Interviewer: The target is an Immunity protein 63 domain-containing protein from Chloroflexota.

Its sequence is: MITLQELQFQVEELAKKIDAPAKFFPTFGMSKNDGTPNIEMNGKTYYYEAYDRDAVCIHRRTTRLPRLMYWIFENITHQMGFAYESAHRDPRVPLRKLAFQHQLELLEILQYQWRELREREIAEILDRHPYQYDLFQSKAE

The starting minibinder is: SEFEELMKEFKKKFGNQAKFLEDILYDYYKKYGEKEGVEYAKLQIEEQGPYVEDLMKSRASEDDKSKYSKYFDDLQ

Designer: All structures and outcomes here are computed predictions, untested by experiment.

Interviewer: What does L21Y+R59K do to the starting binder?

Designer: The pair is predicted to be harmless, with no gain, so the starting design remains our template. Tyrosine 21 rests against target F82 just as leucine did. Lysine 59 keeps arginine's contact with target I58 and its backbone hydrogen bond to H59, and adds a salt bridge to target E74. Losses elsewhere, including binder F20's contact with target H78, may offset that addition.

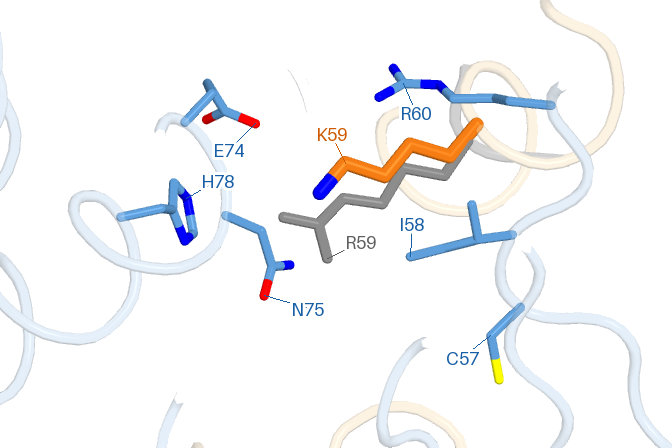
R59K near target I58, R60 and E74, with the old side chain gray, the new one orange and target residues blue. These views use one predicted model apiece and draw its polar contacts as dashes; a bond that most other predictions lack is treated as absent in the text.

Interviewer: How does S61Y fare?

Designer: Computed binding goes up sharply. The serine in this binder loop only grazed target H59, whereas tyrosine lies against it and hydrogen bonds to target R61. A large ring tipped with a hydroxyl plausibly reaches a strand that serine was too short to use, though contacts also shift along the binder's helices. This variant becomes the template.

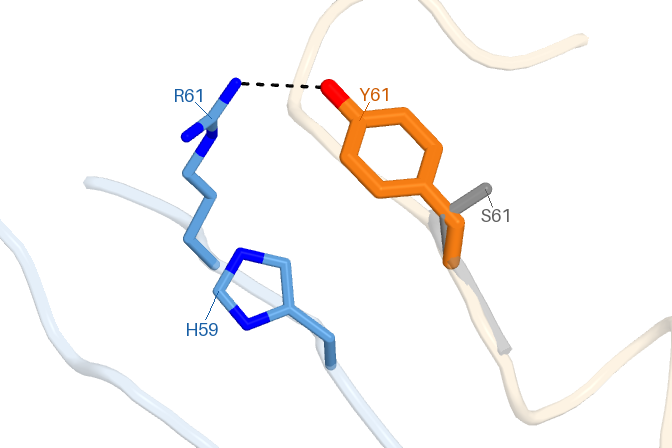
S61Y beside target H59 and R61.

Interviewer: What about F20W+L21Y+L75V?

Designer: That is predicted to be very harmful, so the template stays. In the binder's second helix, tryptophan 20 meets target H78 and F82 as phenylalanine did, and tyrosine 21 makes fuller contact with target L95. The shorter valine 75 gives up leucine's hold on target Q113, and binder Y61 loses its hydrogen bond. Crowding by the larger rings is possible, but no single swap can be blamed.

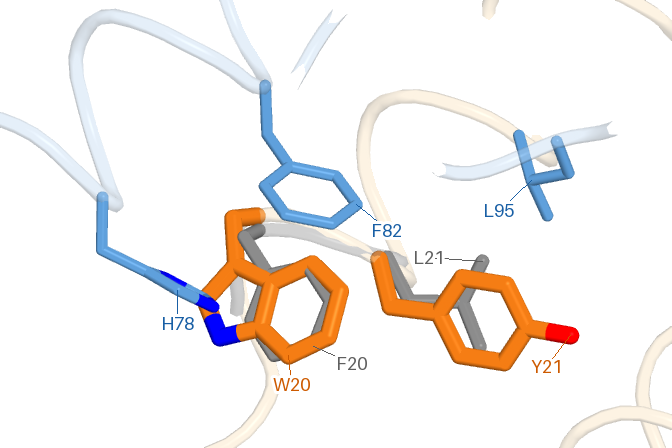
F20W and L21Y with target H78, F82 and L95.

Interviewer: And D23F+S58V+K67M?

Designer: Computed binding goes down, and the swaps are dropped. Binder position 23 still only skims target S86, and position 58 keeps its backbone hydrogen bond to target R60. Uncharged methionine 67, however, cannot replace lysine's salt bridge to target E124. That may contribute, as may the hydrogen bonds lost by binder Y61, E62 and Y71.

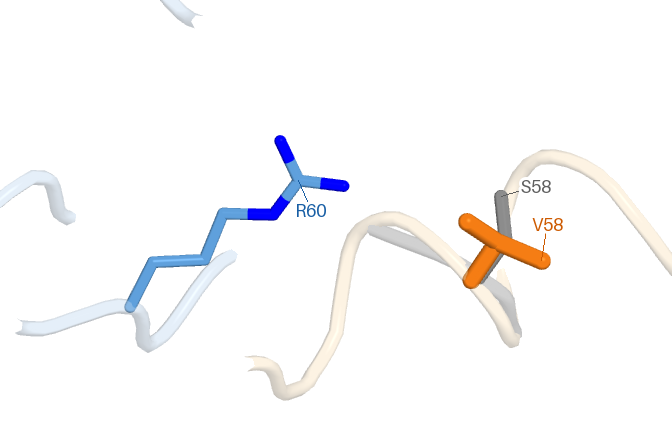
S58V next to target R60.

Interviewer: What happens with F20V+L75Y?

Designer: Computed binding goes down steeply, so neither swap is kept. Valine 20 still meets target F82 and picks up Q79 and A83, but loses H78. Tyrosine 75 trades target Q113 for contact with P66 and a hydrogen bond to Q111. Elsewhere, binder Q17 lets go of target G35 and I58. Phenylalanine may fit position 20 better than larger or smaller side chains, though both variants replacing it also change position 75.

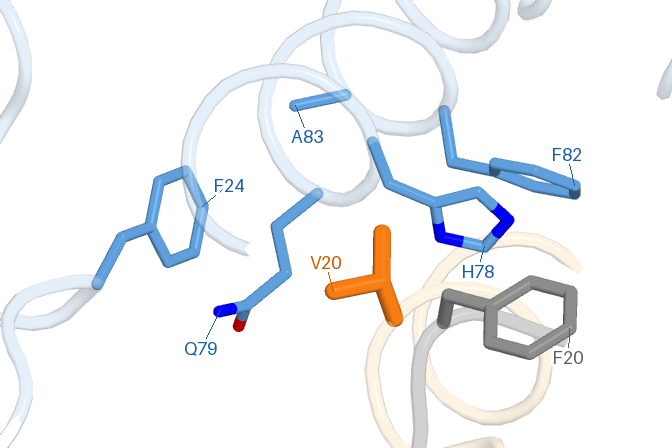
F20V among target H78, Q79, F82 and A83.

Interviewer: Where does E62Y+D64L lead?

Designer: It is predicted to be harmless, and the template is unchanged. Binder E62 made salt bridges to target R60 and R67 and backbone bonds to the target strand, while tyrosine merely leans on target R61. Binder D64 bonded to target T62, T63, R64 and R67, while leucine finds no lasting partner. Even binder Y61 loses its contacts. The contacts do not explain why so much loss costs so little.

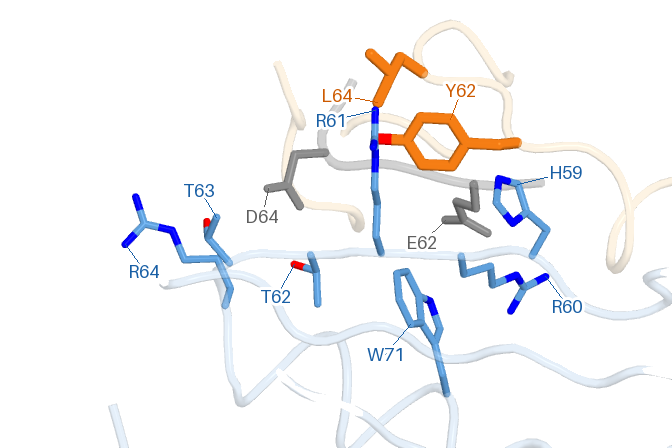
E62Y and D64L with target R60, R61, T62, T63 and R64.

Interviewer: How about Y40F+S69A?

Designer: This pair is predicted to be helpful, and both swaps join the template. Each removes a hydroxyl. In the binder's third helix, position 40 leaves target F136 and just brushes R89. In the loop, alanine 69 stays against target R67 but lacks the backbone hydrogen bond that serine had with target R64. These contacts offer no clear reason for the gain, and the credit cannot be divided.

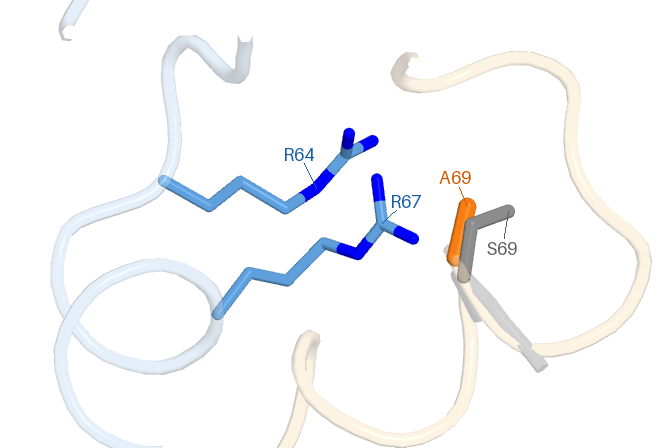
S69A beside target R64 and R67.

Interviewer: What comes of D54N+R59E?

Designer: Computed binding goes down a long way, and the template stands. Binder D54 formed a salt bridge with target R128 and a hydrogen bond with H129, and neutral asparagine hardly engages either. Glutamate 59 makes its own bridge to target R128 but abandons arginine's contact with target I58. It seems that an acid at 59 cannot stand in for the original arrangement, though either swap could be responsible.

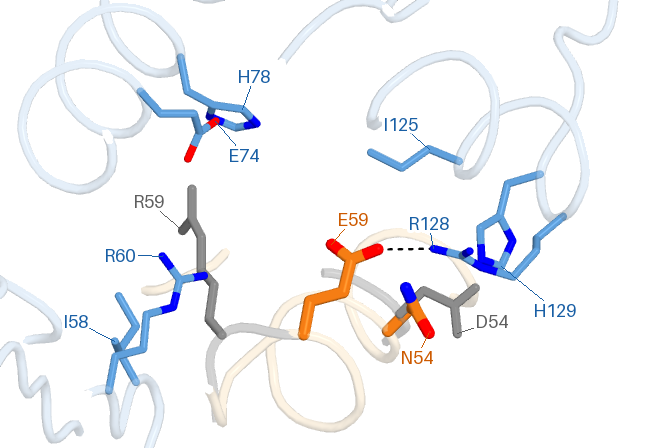
D54N and R59E with target I58, R60, R128 and H129.

Interviewer: And R59P alone?

Designer: It is predicted to be strongly harmful and is left behind. Arginine lay against target I58, while proline only grazes target H59. Binder S58 and E62 lose backbone hydrogen bonds to that same strand, and binder Q17 parts from target I58. Proline restricts the backbone and has no amide hydrogen, so it probably distorts the end of the third helix where it meets the strand.

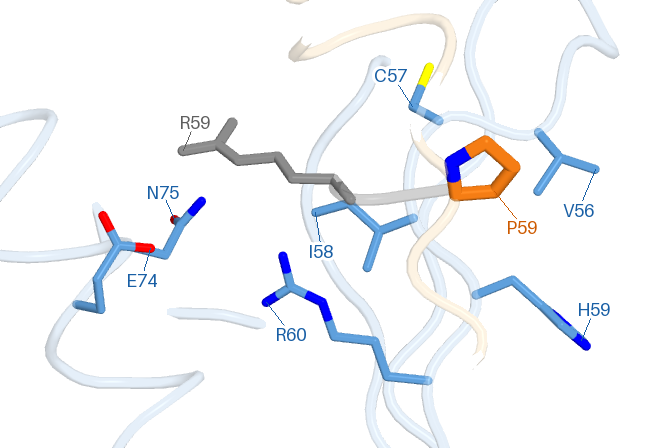
R59P near target I58, H59 and R60.

Interviewer: What does R59K+A69M give?

Designer: Computed binding goes down heavily, so the template holds. Lysine 59 preserves the contact with target I58, and methionine 69 touches target R64 as well as R67. Yet binder Q17 again loses target I58, and binder E62 loses a backbone bond to target R61. Since R59K was tolerated earlier, bulk at 69 is the likelier cause, but that earlier variant had a different template and partner swap.

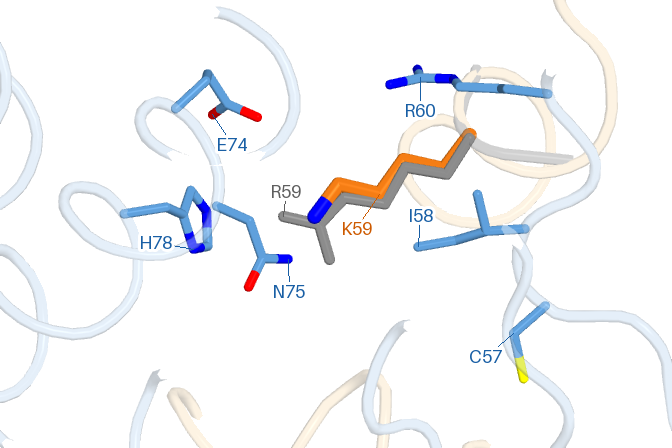
R59K with target I58, R60 and E74.

Interviewer: How does Q17P+L21N turn out?

Designer: The pair is predicted to be very harmful and is discarded. Binder Q17 hydrogen bonded to the backbone of target G35 and nestled against C57 and I58, while proline holds nothing steadily. Asparagine 21 exchanges a faint touch on target L95 for a hydrogen bond to Q79. The whole binder shifts, and its N16 loses contacts with target D52, suggesting that this loop helps set the binder's position.

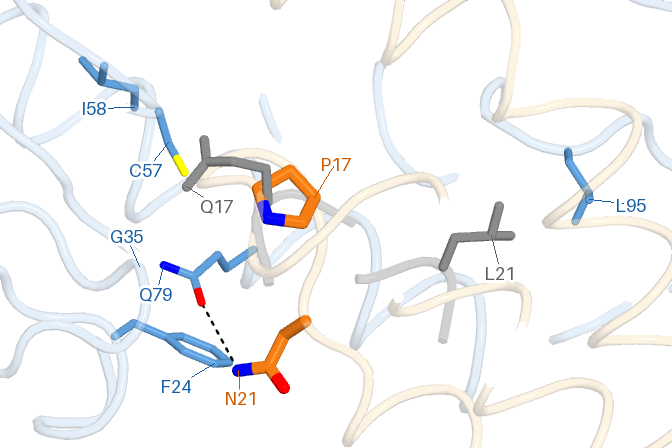
Q17P and L21N with target G35, C57, I58, Q79 and L95.

Interviewer: What about G15R+L55T?

Designer: Computed binding goes far down, and neither swap carries forward. Where glycine scarcely reached the target, arginine 15 bonds to the backbone of target D52 and forms a salt bridge with target D54, but also sits near the positive target R53. Threonine 55 loses leucine's slight contact with target H78. Charge repulsion, lost glycine flexibility or poorer helix formation by threonine could each outweigh the new bonds.

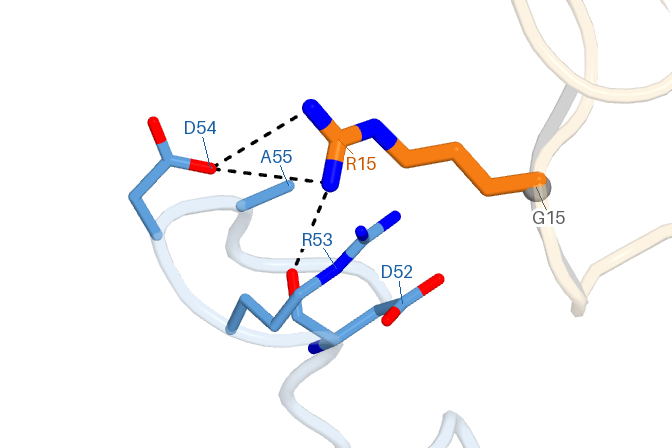
G15R beside target D52, R53, D54 and A55.

Interviewer: And A60K?

Designer: Computed binding stays about level, so the template keeps alanine. Both residues make the same backbone hydrogen bond with target H59. An interaction through the main chain needs no particular side chain, which probably explains why a long, charged one is tolerated.

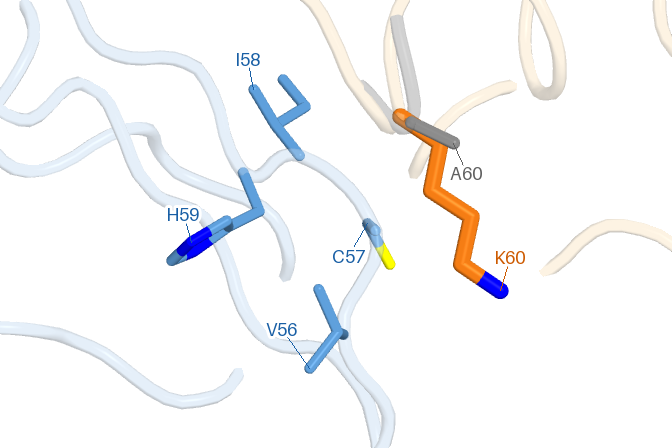
A60K near target C57, I58 and H59.

Interviewer: What does L75Q do?

Designer: It is predicted to be harmless, but is not adopted. Leucine sat against target Q113, while glutamine only brushes target P66, Q111 and Q113. A hydrophobic side chain therefore seems unnecessary here. That points suspicion toward position 20 in the variants that changed both, although valine or tyrosine at 75 could behave differently.

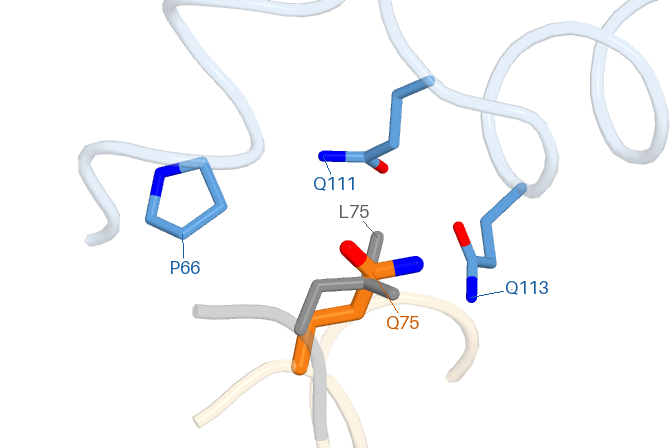
L75Q with target P66, Q111 and Q113.

Interviewer: How does I24V+S66G+Y71F fare?

Designer: Computed binding goes up, making this the new template. Valine 24 keeps target F82 but gives up S86 and L95, and glycine 66, like serine, hardly touches target R67. Phenylalanine 71 loses tyrosine's hydrogen bond to the backbone of target Q113, yet extends its contact from Q113 and L117 to E116 and R120. The ring may settle well on the carbon portions of that target helix, but any of the three swaps could supply the gain.

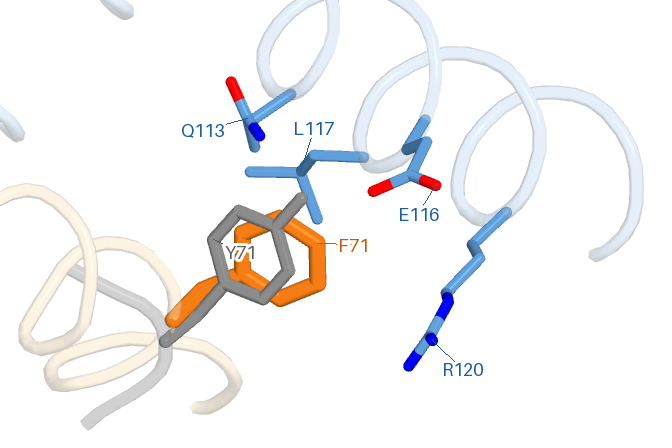
Y71F against target Q113, E116, L117 and R120.

Interviewer: And K70R+F71Y?

Designer: Computed binding is essentially unchanged, and so is the template. Arginine 70 remains a positive charge near target R64, without lysine's close fit against it. The restored tyrosine 71 touches target L117 and R120 but not Q113 or E116. Either ring appears acceptable, which cautions against crediting Y71F alone for the previous gain.

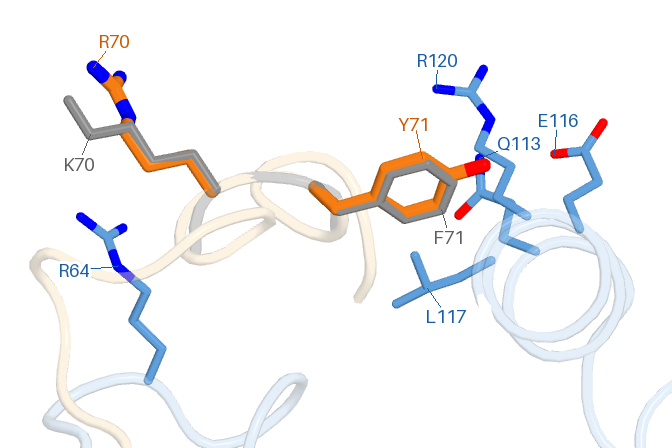
K70R and F71Y with target R64, L117 and R120.

Interviewer: Which design comes out best overall?

Designer: The one carrying I24V+Y40F+S61Y+S66G+S69A+Y71F. Its computed binding is far above that of the start, and its interface is predicted with confidence.

Its sequence is: SEFEELMKEFKKKFGNQAKFLEDVLYDYYKKYGEKEGVEFAKLQIEEQGPYVEDLMKSRAYEDDKGKYAKFFDDLQ

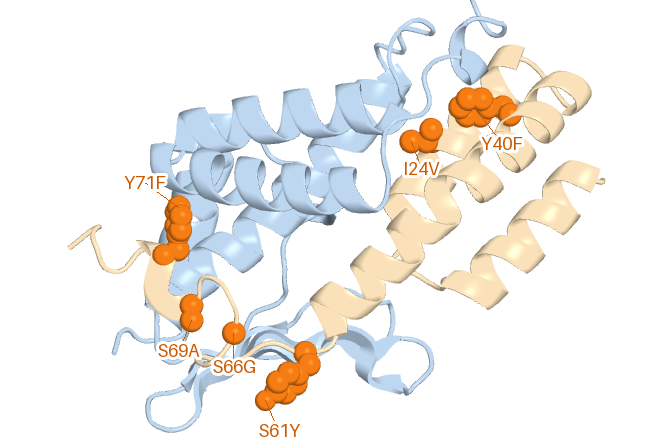
The final complex, with the target pale blue, the binder pale orange and side chains that differ from the start as orange spheres.

Interviewer: So what does this target want from a binder?

Designer: The predictions most clearly favor tyrosine over serine at binder position 61, beside target H59 and R61. They also favor keeping binder Q17 and R59 against target I58, since Q17 loses that contact in most of the strongly harmful variants. With less certainty, because the swaps came in groups, they favor phenylalanine at 20 against target H78 and F82, an acid at 54 facing target R128 and H129, lysine at 67 for target E124, and small residues at 15 and 69.

The modelled interface also rests on aromatic rings: binder Y51 against target R96, F100 and I125, and binder Y68, F71 and F72 around target L117. Of those, only 71 is varied, and it accepts phenylalanine or tyrosine. Binder positions 60 and 75 allow some change, as do 62 and 64 despite their many contacts.

The predictions argue against proline at 59 and probably at 17, and against adding new contacts at the expense of those along the target strand from C57 to R61.